The target is a STAS/SEC14 domain-containing protein from Myxococcales.

Target sequence: MTLWYFPGERIVRHEMHQYPGRETLEQVLMCGLELMREKGATKWLSDDRAGGALPRSHHEWGQNIWAPQAIAAGWRYWALLPPAEAIGNANMNRLVEVYAAKGVTAQIFREVGSAYRWLCQADAPAQKRSVRSG

Starting nanobody, numbered sequentially along the chain: QVQLVESGGGLVQAGGSLRLSCAASGYTSSIYAVGWYRQAPGKERELVAGIFLRSGNTYYADSVKGRFTISRDNAKNTVYLQMNSLKPEDTAVYYCAAVLDIRSLELYWGQGTQVTVSS

All structures and binding outcomes here are computed predictions, not measurements.

Problem: Is the nanobody variant F52P/R103F/L107Y predicted to bind better or worse than the starting design, the first parent sequence?

Solution: Far worse, and it cannot be placed reliably on the target. In the parent sequence, F52 in CDR2 covers target M30, C31 and E34, while CDR3's L107 rests against target T24 and Q27 and its R103 only grazes target T2 and L3. Proline removes a broad ring and tyrosine adds bulk, but this trial cannot separate the three replacements.

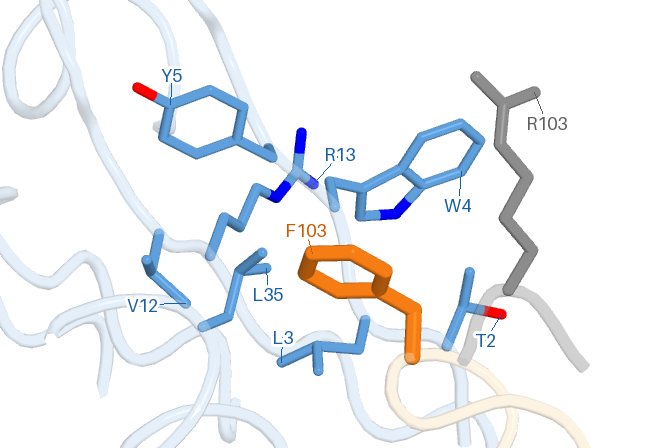
R103F near target T2, L3 and W4, with the variant laid onto the parent's pose, the old side chain gray, the new one orange and target residues blue. Here and below, any dashes link polar atoms that lie close in one sampled model; the description keeps to bonds found in a majority of the models.

Problem: Would dropping R103N from the panel mean missing a better predicted binder?

Solution: No, it is predicted to bind about the same, and the parent sequence stays. Asparagine, like arginine, only brushes target T2 and L3, though binder L105 gains contact with target C31. The arginine's charge appears to contribute little here.

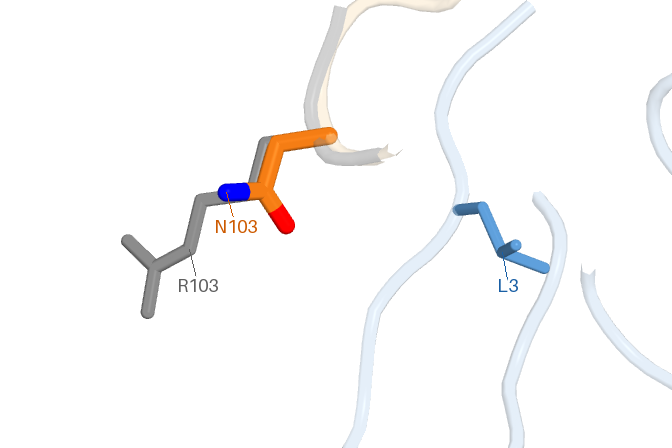
R103N beside target L3.

Problem: Tell me if Y32T/L105F/L107P compromises predicted binding.

Solution: Yes, severely, and no dependable pose emerges. In the parent sequence, Y32 in CDR1 lies against target C31 and hydrogen-bonds to target E38, while CDR3's L105 meets target L3 and V28. Threonine is probably too short to reach that glutamate, and proline at 107 may distort the loop, though neither is tested alone.

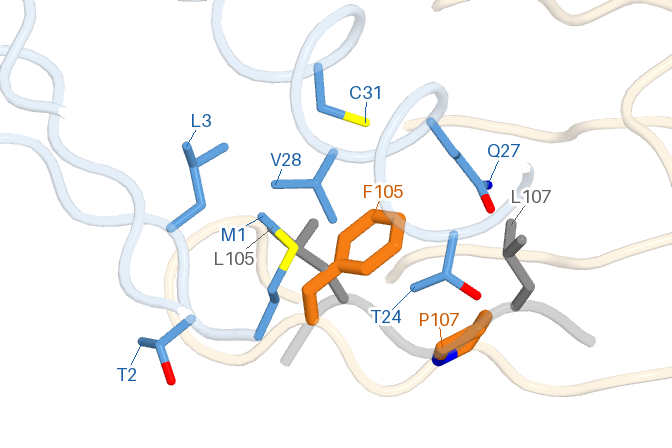
L105F and L107P near target L3, T24, Q27 and V28.

Problem: Sort G35T into one of three predicted bins: stronger binder, weaker binder, or no change.

Solution: Stronger binder, by a large margin, and it becomes the parent sequence. Glycine at this CDR1 position makes no steady contact, whereas threonine hydrogen-bonds to Q27 on a target helix. Binder L47 also gains contact with target E26, while binder L107 loses target T24. A small hydroxyl side chain seems well suited to meeting the glutamine's amide without crowding it.

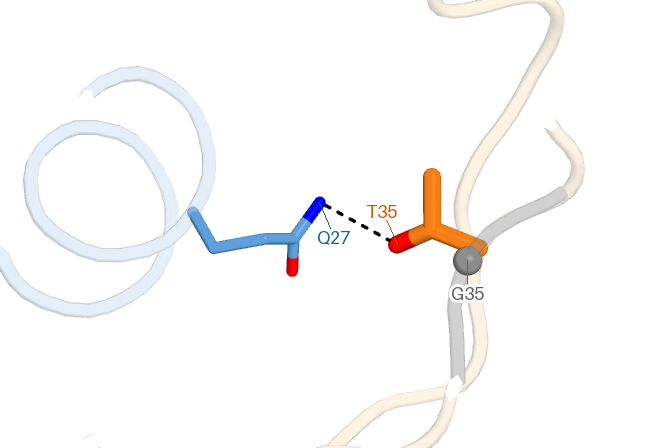
G35T beside target Q27.

Problem: In predicted binding, is Y59R/I102R an improvement or a regression over the parent sequence?

Solution: A large regression, with no trustworthy pose. Y59 in CDR2 normally hydrogen-bonds to target Q27 and leans on target M30, while I102 in CDR3 sits against target C31 and L35. Putting a charge on that nonpolar patch is a plausible cost, although the two arginines arrive together.

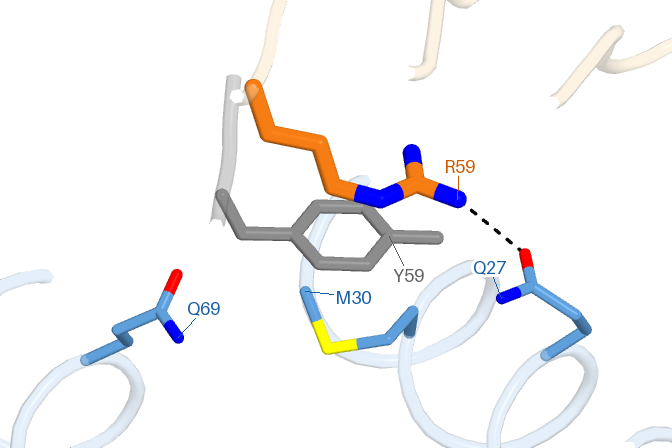
Y59R near target Q27, M30 and Q69.

Problem: Which direction does predicted affinity move with V99P/L105Q?

Solution: Sharply downward. In CDR3, V99 rests against target Q27, which proline scarcely reaches. Glutamine at 105 gives up leucine's contacts with target V28 and C31 to touch target M1 and hydrogen-bond to its backbone. Binder Y37 loses its hydrogen bond to target Q27, and binder Y32 its contact with target E34. A bond to the chain's end seems poor compensation for a looser hold on the helix.

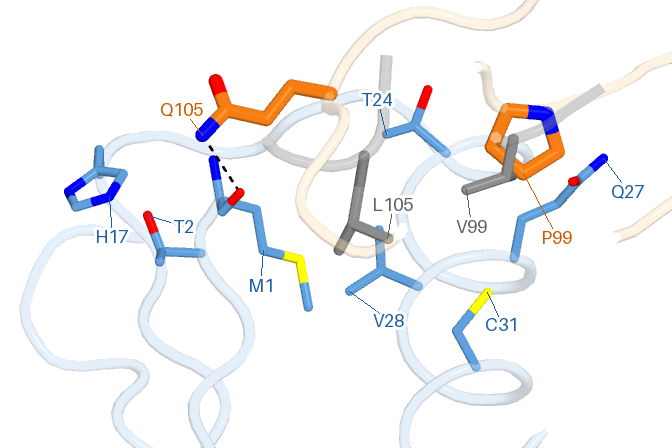
L105Q and V99P near target M1, Q27, V28 and C31.

Problem: Is Y32F/R54P/L107K predicted to bind better or worse than the parent sequence?

Solution: Far worse, and its placement is uncertain. The parent holds target E38 through a hydrogen bond from Y32 and a salt bridge from R54 in CDR2, and neither phenylalanine nor proline can supply these. Lysine also replaces the leucine lying against target E23 and Q27. Abandoning that glutamate may matter, but the effects are not separated.

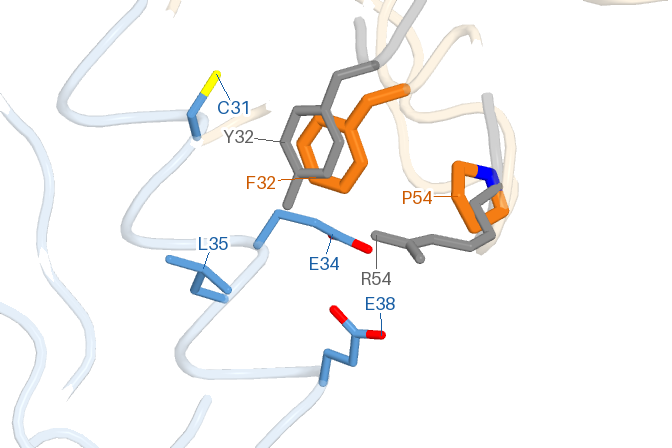
Y32F and R54P near target C31, E34, L35 and E38.

Problem: If Y32F/F52M/R103Y is left off the panel, is a better predicted binder lost?

Solution: No, predicted binding falls steeply and no reliable pose is found. Binder R103 has no steady contact to lose. The other replacements remove Y32's hydroxyl and trade the rigid ring over target M30, C31 and E34 for a flexible chain, which may weaken neighboring parts of the interface at once.

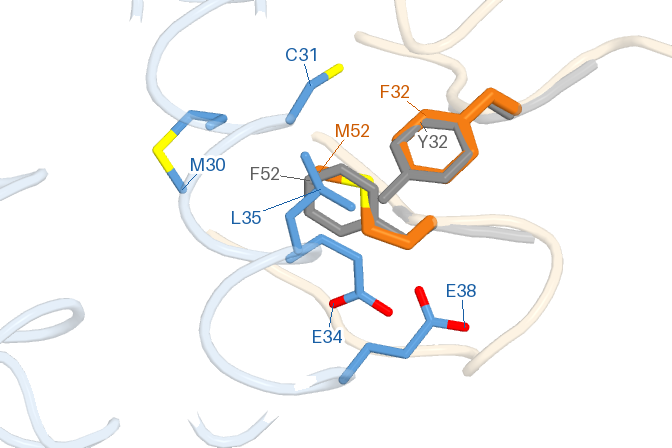
F52M and Y32F near target M30, C31, E34 and E38.

Problem: Does Y32F/Y59R/L105F compromise predicted binding?

Solution: No, it remains about level, and the parent sequence is kept. F32 loses the hydrogen bond to target E38 but adds contact with target L35. R59 preserves tyrosine's bond to target Q27 and contact with target M30. F105 keeps target V28 and trades C31 for T24 and Q27. Binder Y37 loses a bond to the backbone of target E23, and binder L47 leaves target E26. Gains and losses may cancel, and the tolerance of R59 casts suspicion on I102R in the earlier pairing.

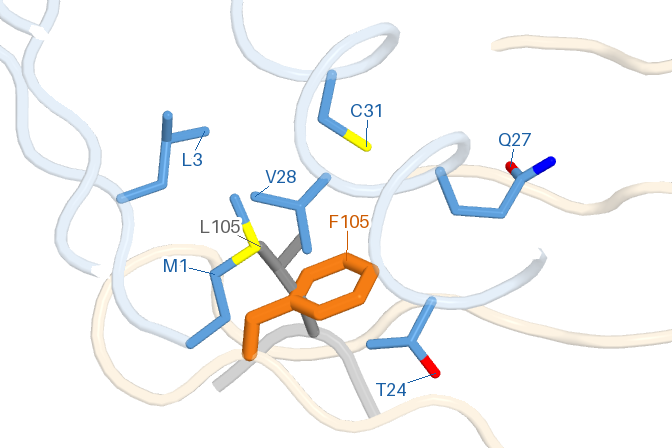
L105F near target T24, Q27, V28 and C31.

Problem: Which predicted bin fits L105I/E106K: stronger binder, weaker binder, or no change?

Solution: Stronger binder, and both replacements pass into the parent sequence. Isoleucine touches target V28 and C31 just as leucine does, and position 106 in CDR3 makes no steady contact as either residue. What is new is a backbone-to-backbone hydrogen bond between binder R103 and L3, on a target strand. The pair may shift the loop toward that strand, but neither can be credited alone.

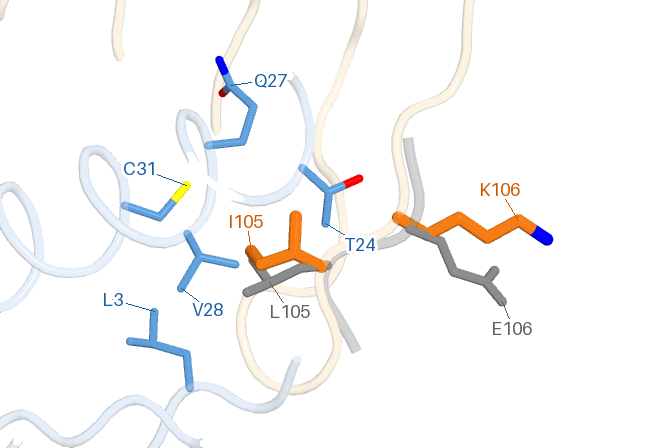
L105I and E106K, with target L3, V28 and C31 among the residues drawn.

Problem: Is Y59M/L107A a predicted improvement or regression?

Solution: A large regression. Methionine keeps target M30 and reaches target I65 and Q69, but forfeits the hydrogen bond to target Q27. Alanine only skims that glutamine, where leucine covers target E23, T24 and Q27. Although binder T35 gains target M30, binder Y32 and Y37 lose their bonds to target E38 and Q27, respectively. The added nonpolar contact apparently cannot offset these losses.

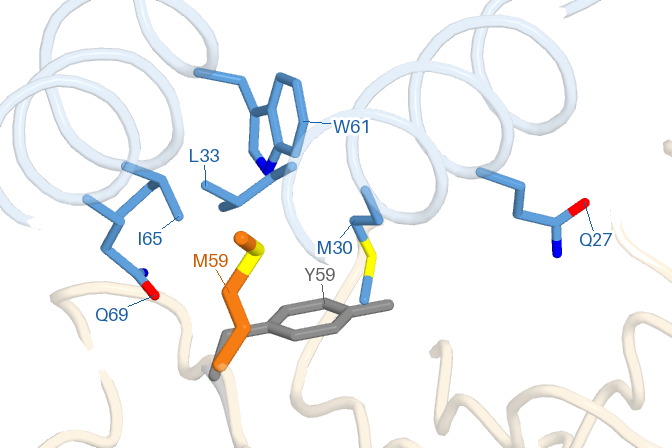
Y59M near target Q27, M30, I65 and Q69.

Problem: Which way does F52H move the predicted affinity?

Solution: Steeply downward. Histidine hydrogen-bonds to the backbone of target M30 and still touches target E34, but loses phenylalanine's nonpolar contact with target M30 and C31. Binder R45 gains target E23, while the bonds from binder Y32 to target E38 and binder R103 to target L3 disappear. As a lone replacement, it suggests that this sulfur-bearing patch prefers a broad nonpolar ring.

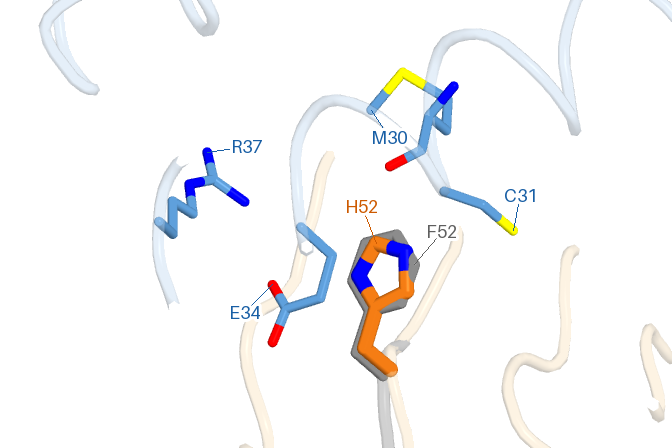
F52H near target M30, C31, E34 and R37.

Problem: Is N57L expected to bind better or worse than the parent sequence?

Solution: Worse. Asparagine in CDR2 hydrogen-bonds to target E34, whereas leucine cannot and settles against target R37 instead. Binder Y32 also loses its bond to target E38. This acidic stretch of helix seems to want a hydrogen-bond donor more than extra nonpolar surface.

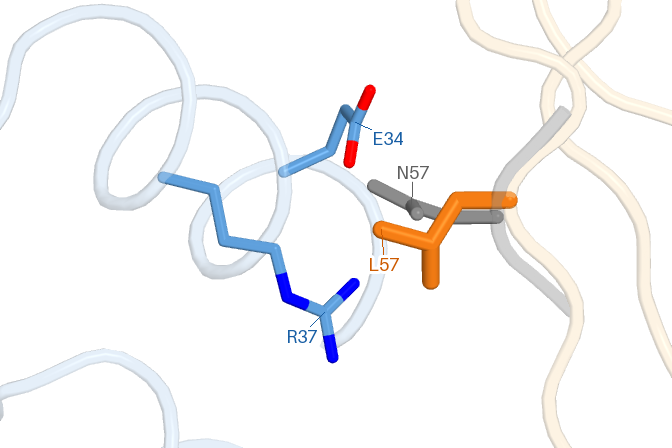
N57L near target E34 and R37.

Problem: Would skipping R103G/I105L mean overlooking a better predicted binder?

Solution: No, predicted binding declines greatly. Leucine keeps target V28 and C31 and adds target L3, but G103 only grazes the target strand, and the backbone bond to L3 is gone. Since leucine serves at 105 in earlier parents, glycine is the likelier cause, perhaps because it leaves the loop too flexible at that point.

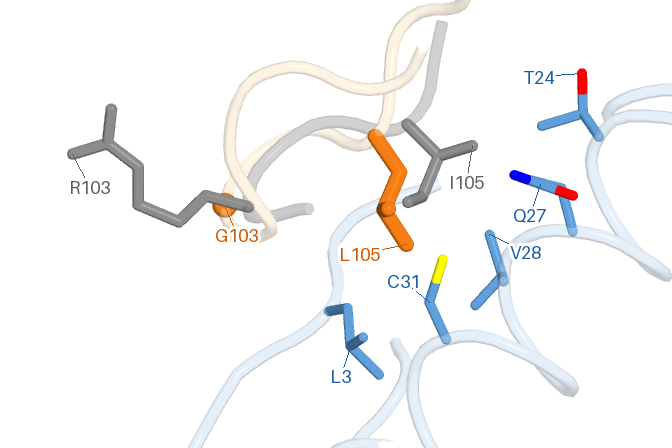
I105L and R103G near target L3, V28 and C31.

Problem: Tell me whether T35S/R103H/I105G compromises predicted binding.

Solution: It doesn't; predicted binding strengthens, and this becomes the parent sequence. Serine keeps the hydrogen bond to target Q27, with less surrounding contact. Histidine retains the backbone pairing with target L3, adds a side-chain bond to that backbone and lies against target W4. Glycine gives up the packing against target V28 and C31, and binder L47 leaves target E26. A firmer hold on the strand may outweigh these losses, though no replacement is isolated.

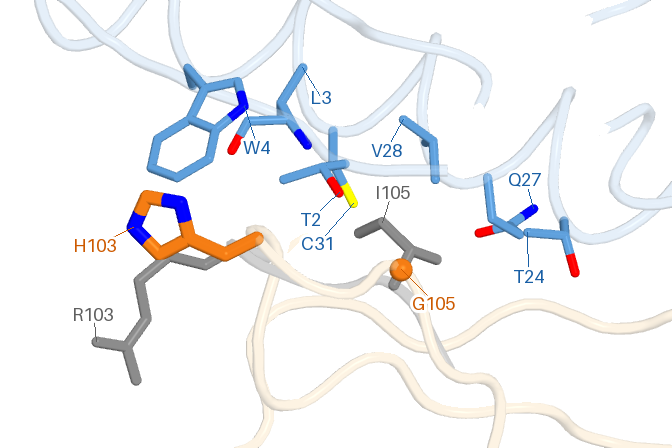
R103H and I105G near target L3, W4, T24 and V28.

Problem: Sort G105F/L107F by its prediction: stronger binder, weaker binder, or no change.

Solution: Much weaker binder. F105 covers target T24, Q27, V28 and C31, where glycine hardly makes contact, and F107 adds target T24 to leucine's E23 and Q27. Yet binder Y37 loses its hydrogen bond to target E26, and binder I102 loses target L3. F105 is tolerated earlier alongside L107, so the second ring may cause crowding, but the contacts alone do not explain so large a drop.

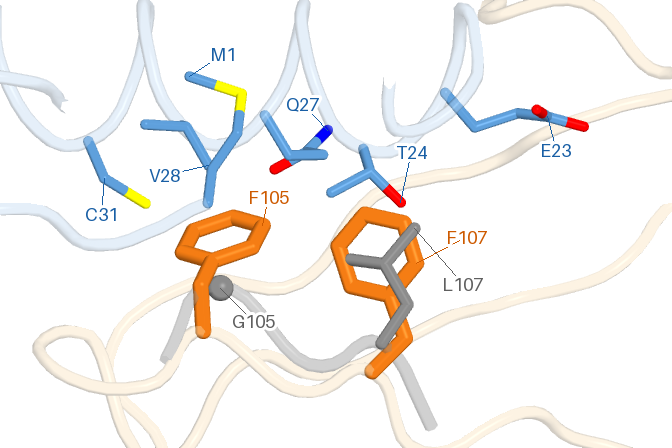
G105F and L107F near target E23, T24, Q27, V28 and C31.

Problem: Is Y32M/F52L/L107F an improvement or a regression in predicted binding?

Solution: A large regression, without a credible pose. The parent's Y32 and F52 both lay rings against target C31 and E34, and Y32 also bonds to target E38. Methionine and leucine remain nonpolar but lack those flat faces, while position 107 again gains bulk. Any of these could contribute.

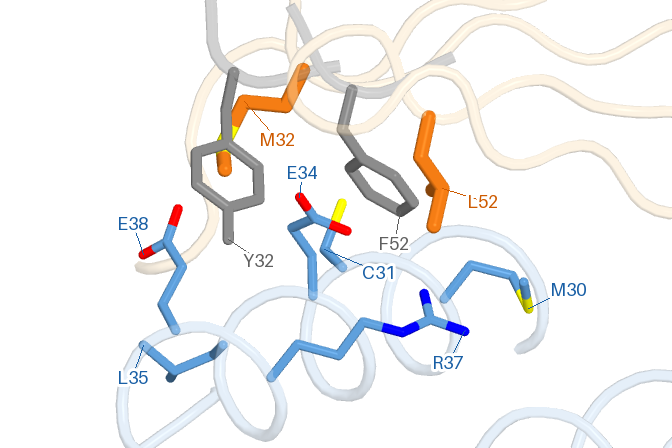
F52L and Y32M near target M30, C31, E34 and E38.

Problem: Where does predicted affinity go with A33V/F52I?

Solution: Far downward, and the variant has no well-defined pose. A33 in CDR1 sits just within reach of target C31, so valine may be too large there. Isoleucine is nonpolar, but may not span target M30, C31 and E34 as phenylalanine does. The trial cannot apportion the loss.

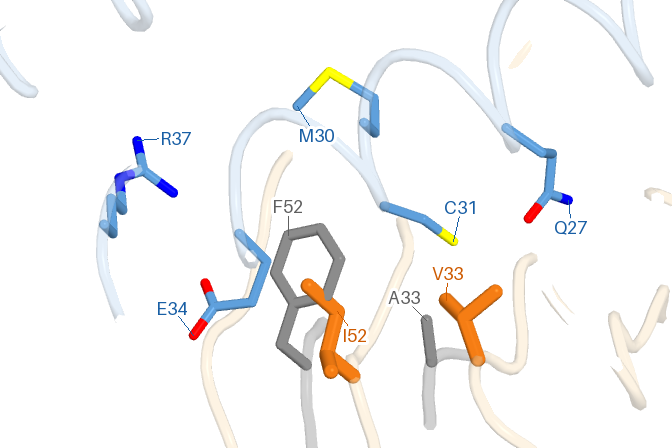
F52I and A33V near target M30, C31 and E34.

The best design overall comes from the T35S/R103H/I105G trial and carries G35S/R103H/L105G/E106K relative to the start. It is predicted to bind far better than the starting nanobody, with a confidently modelled interface.

Final sequence: QVQLVESGGGLVQAGGSLRLSCAASGYTSSIYAVSWYRQAPGKERELVAGIFLRSGNTYYADSVKGRFTISRDNAKNTVYLQMNSLKPEDTAVYYCAAVLDIHSGKLYWGQGTQVTVSS

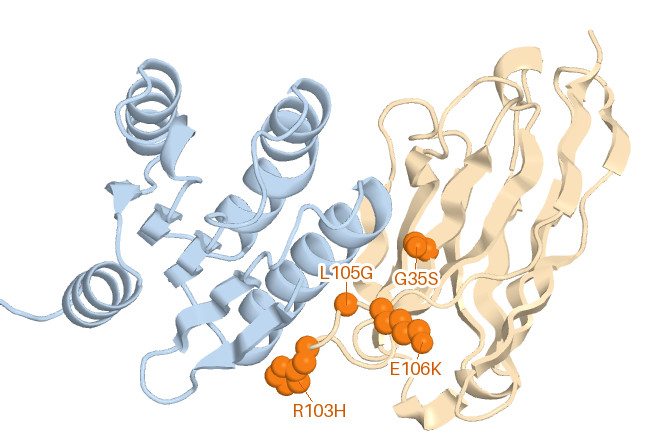
The whole final complex, with the target pale blue, the binder pale orange and side chains that differ from the start shown as orange spheres.

The predictions favor a binder that follows the target helix from E23 to E38 and also engages the strand at L3 and W4. Target Q27 wants hydrogen-bond partners: a small hydroxyl residue at binder position 35, supported by Y37 and Y59. The target's M30, C31 and L35 want nonpolar cover, supplied by binder F52, Y32, V99 and I102. Target E34 and E38 favor donors and positive charge, from binder S55, N57, Y32 and R54. At the strand, the favored arrangement is backbone pairing from binder position 103, with histidine against target W4, while binder L107 and W109 cover target E23.

The predictions argue against replacing F52 or making position 57 nonpolar. Every variant that changes L107, introduces proline, or puts arginine at 102 or glycine at 103 also fares far worse, though always alongside other replacements. Position 105 is more forgiving, and added bulk is no guarantee of better predicted binding.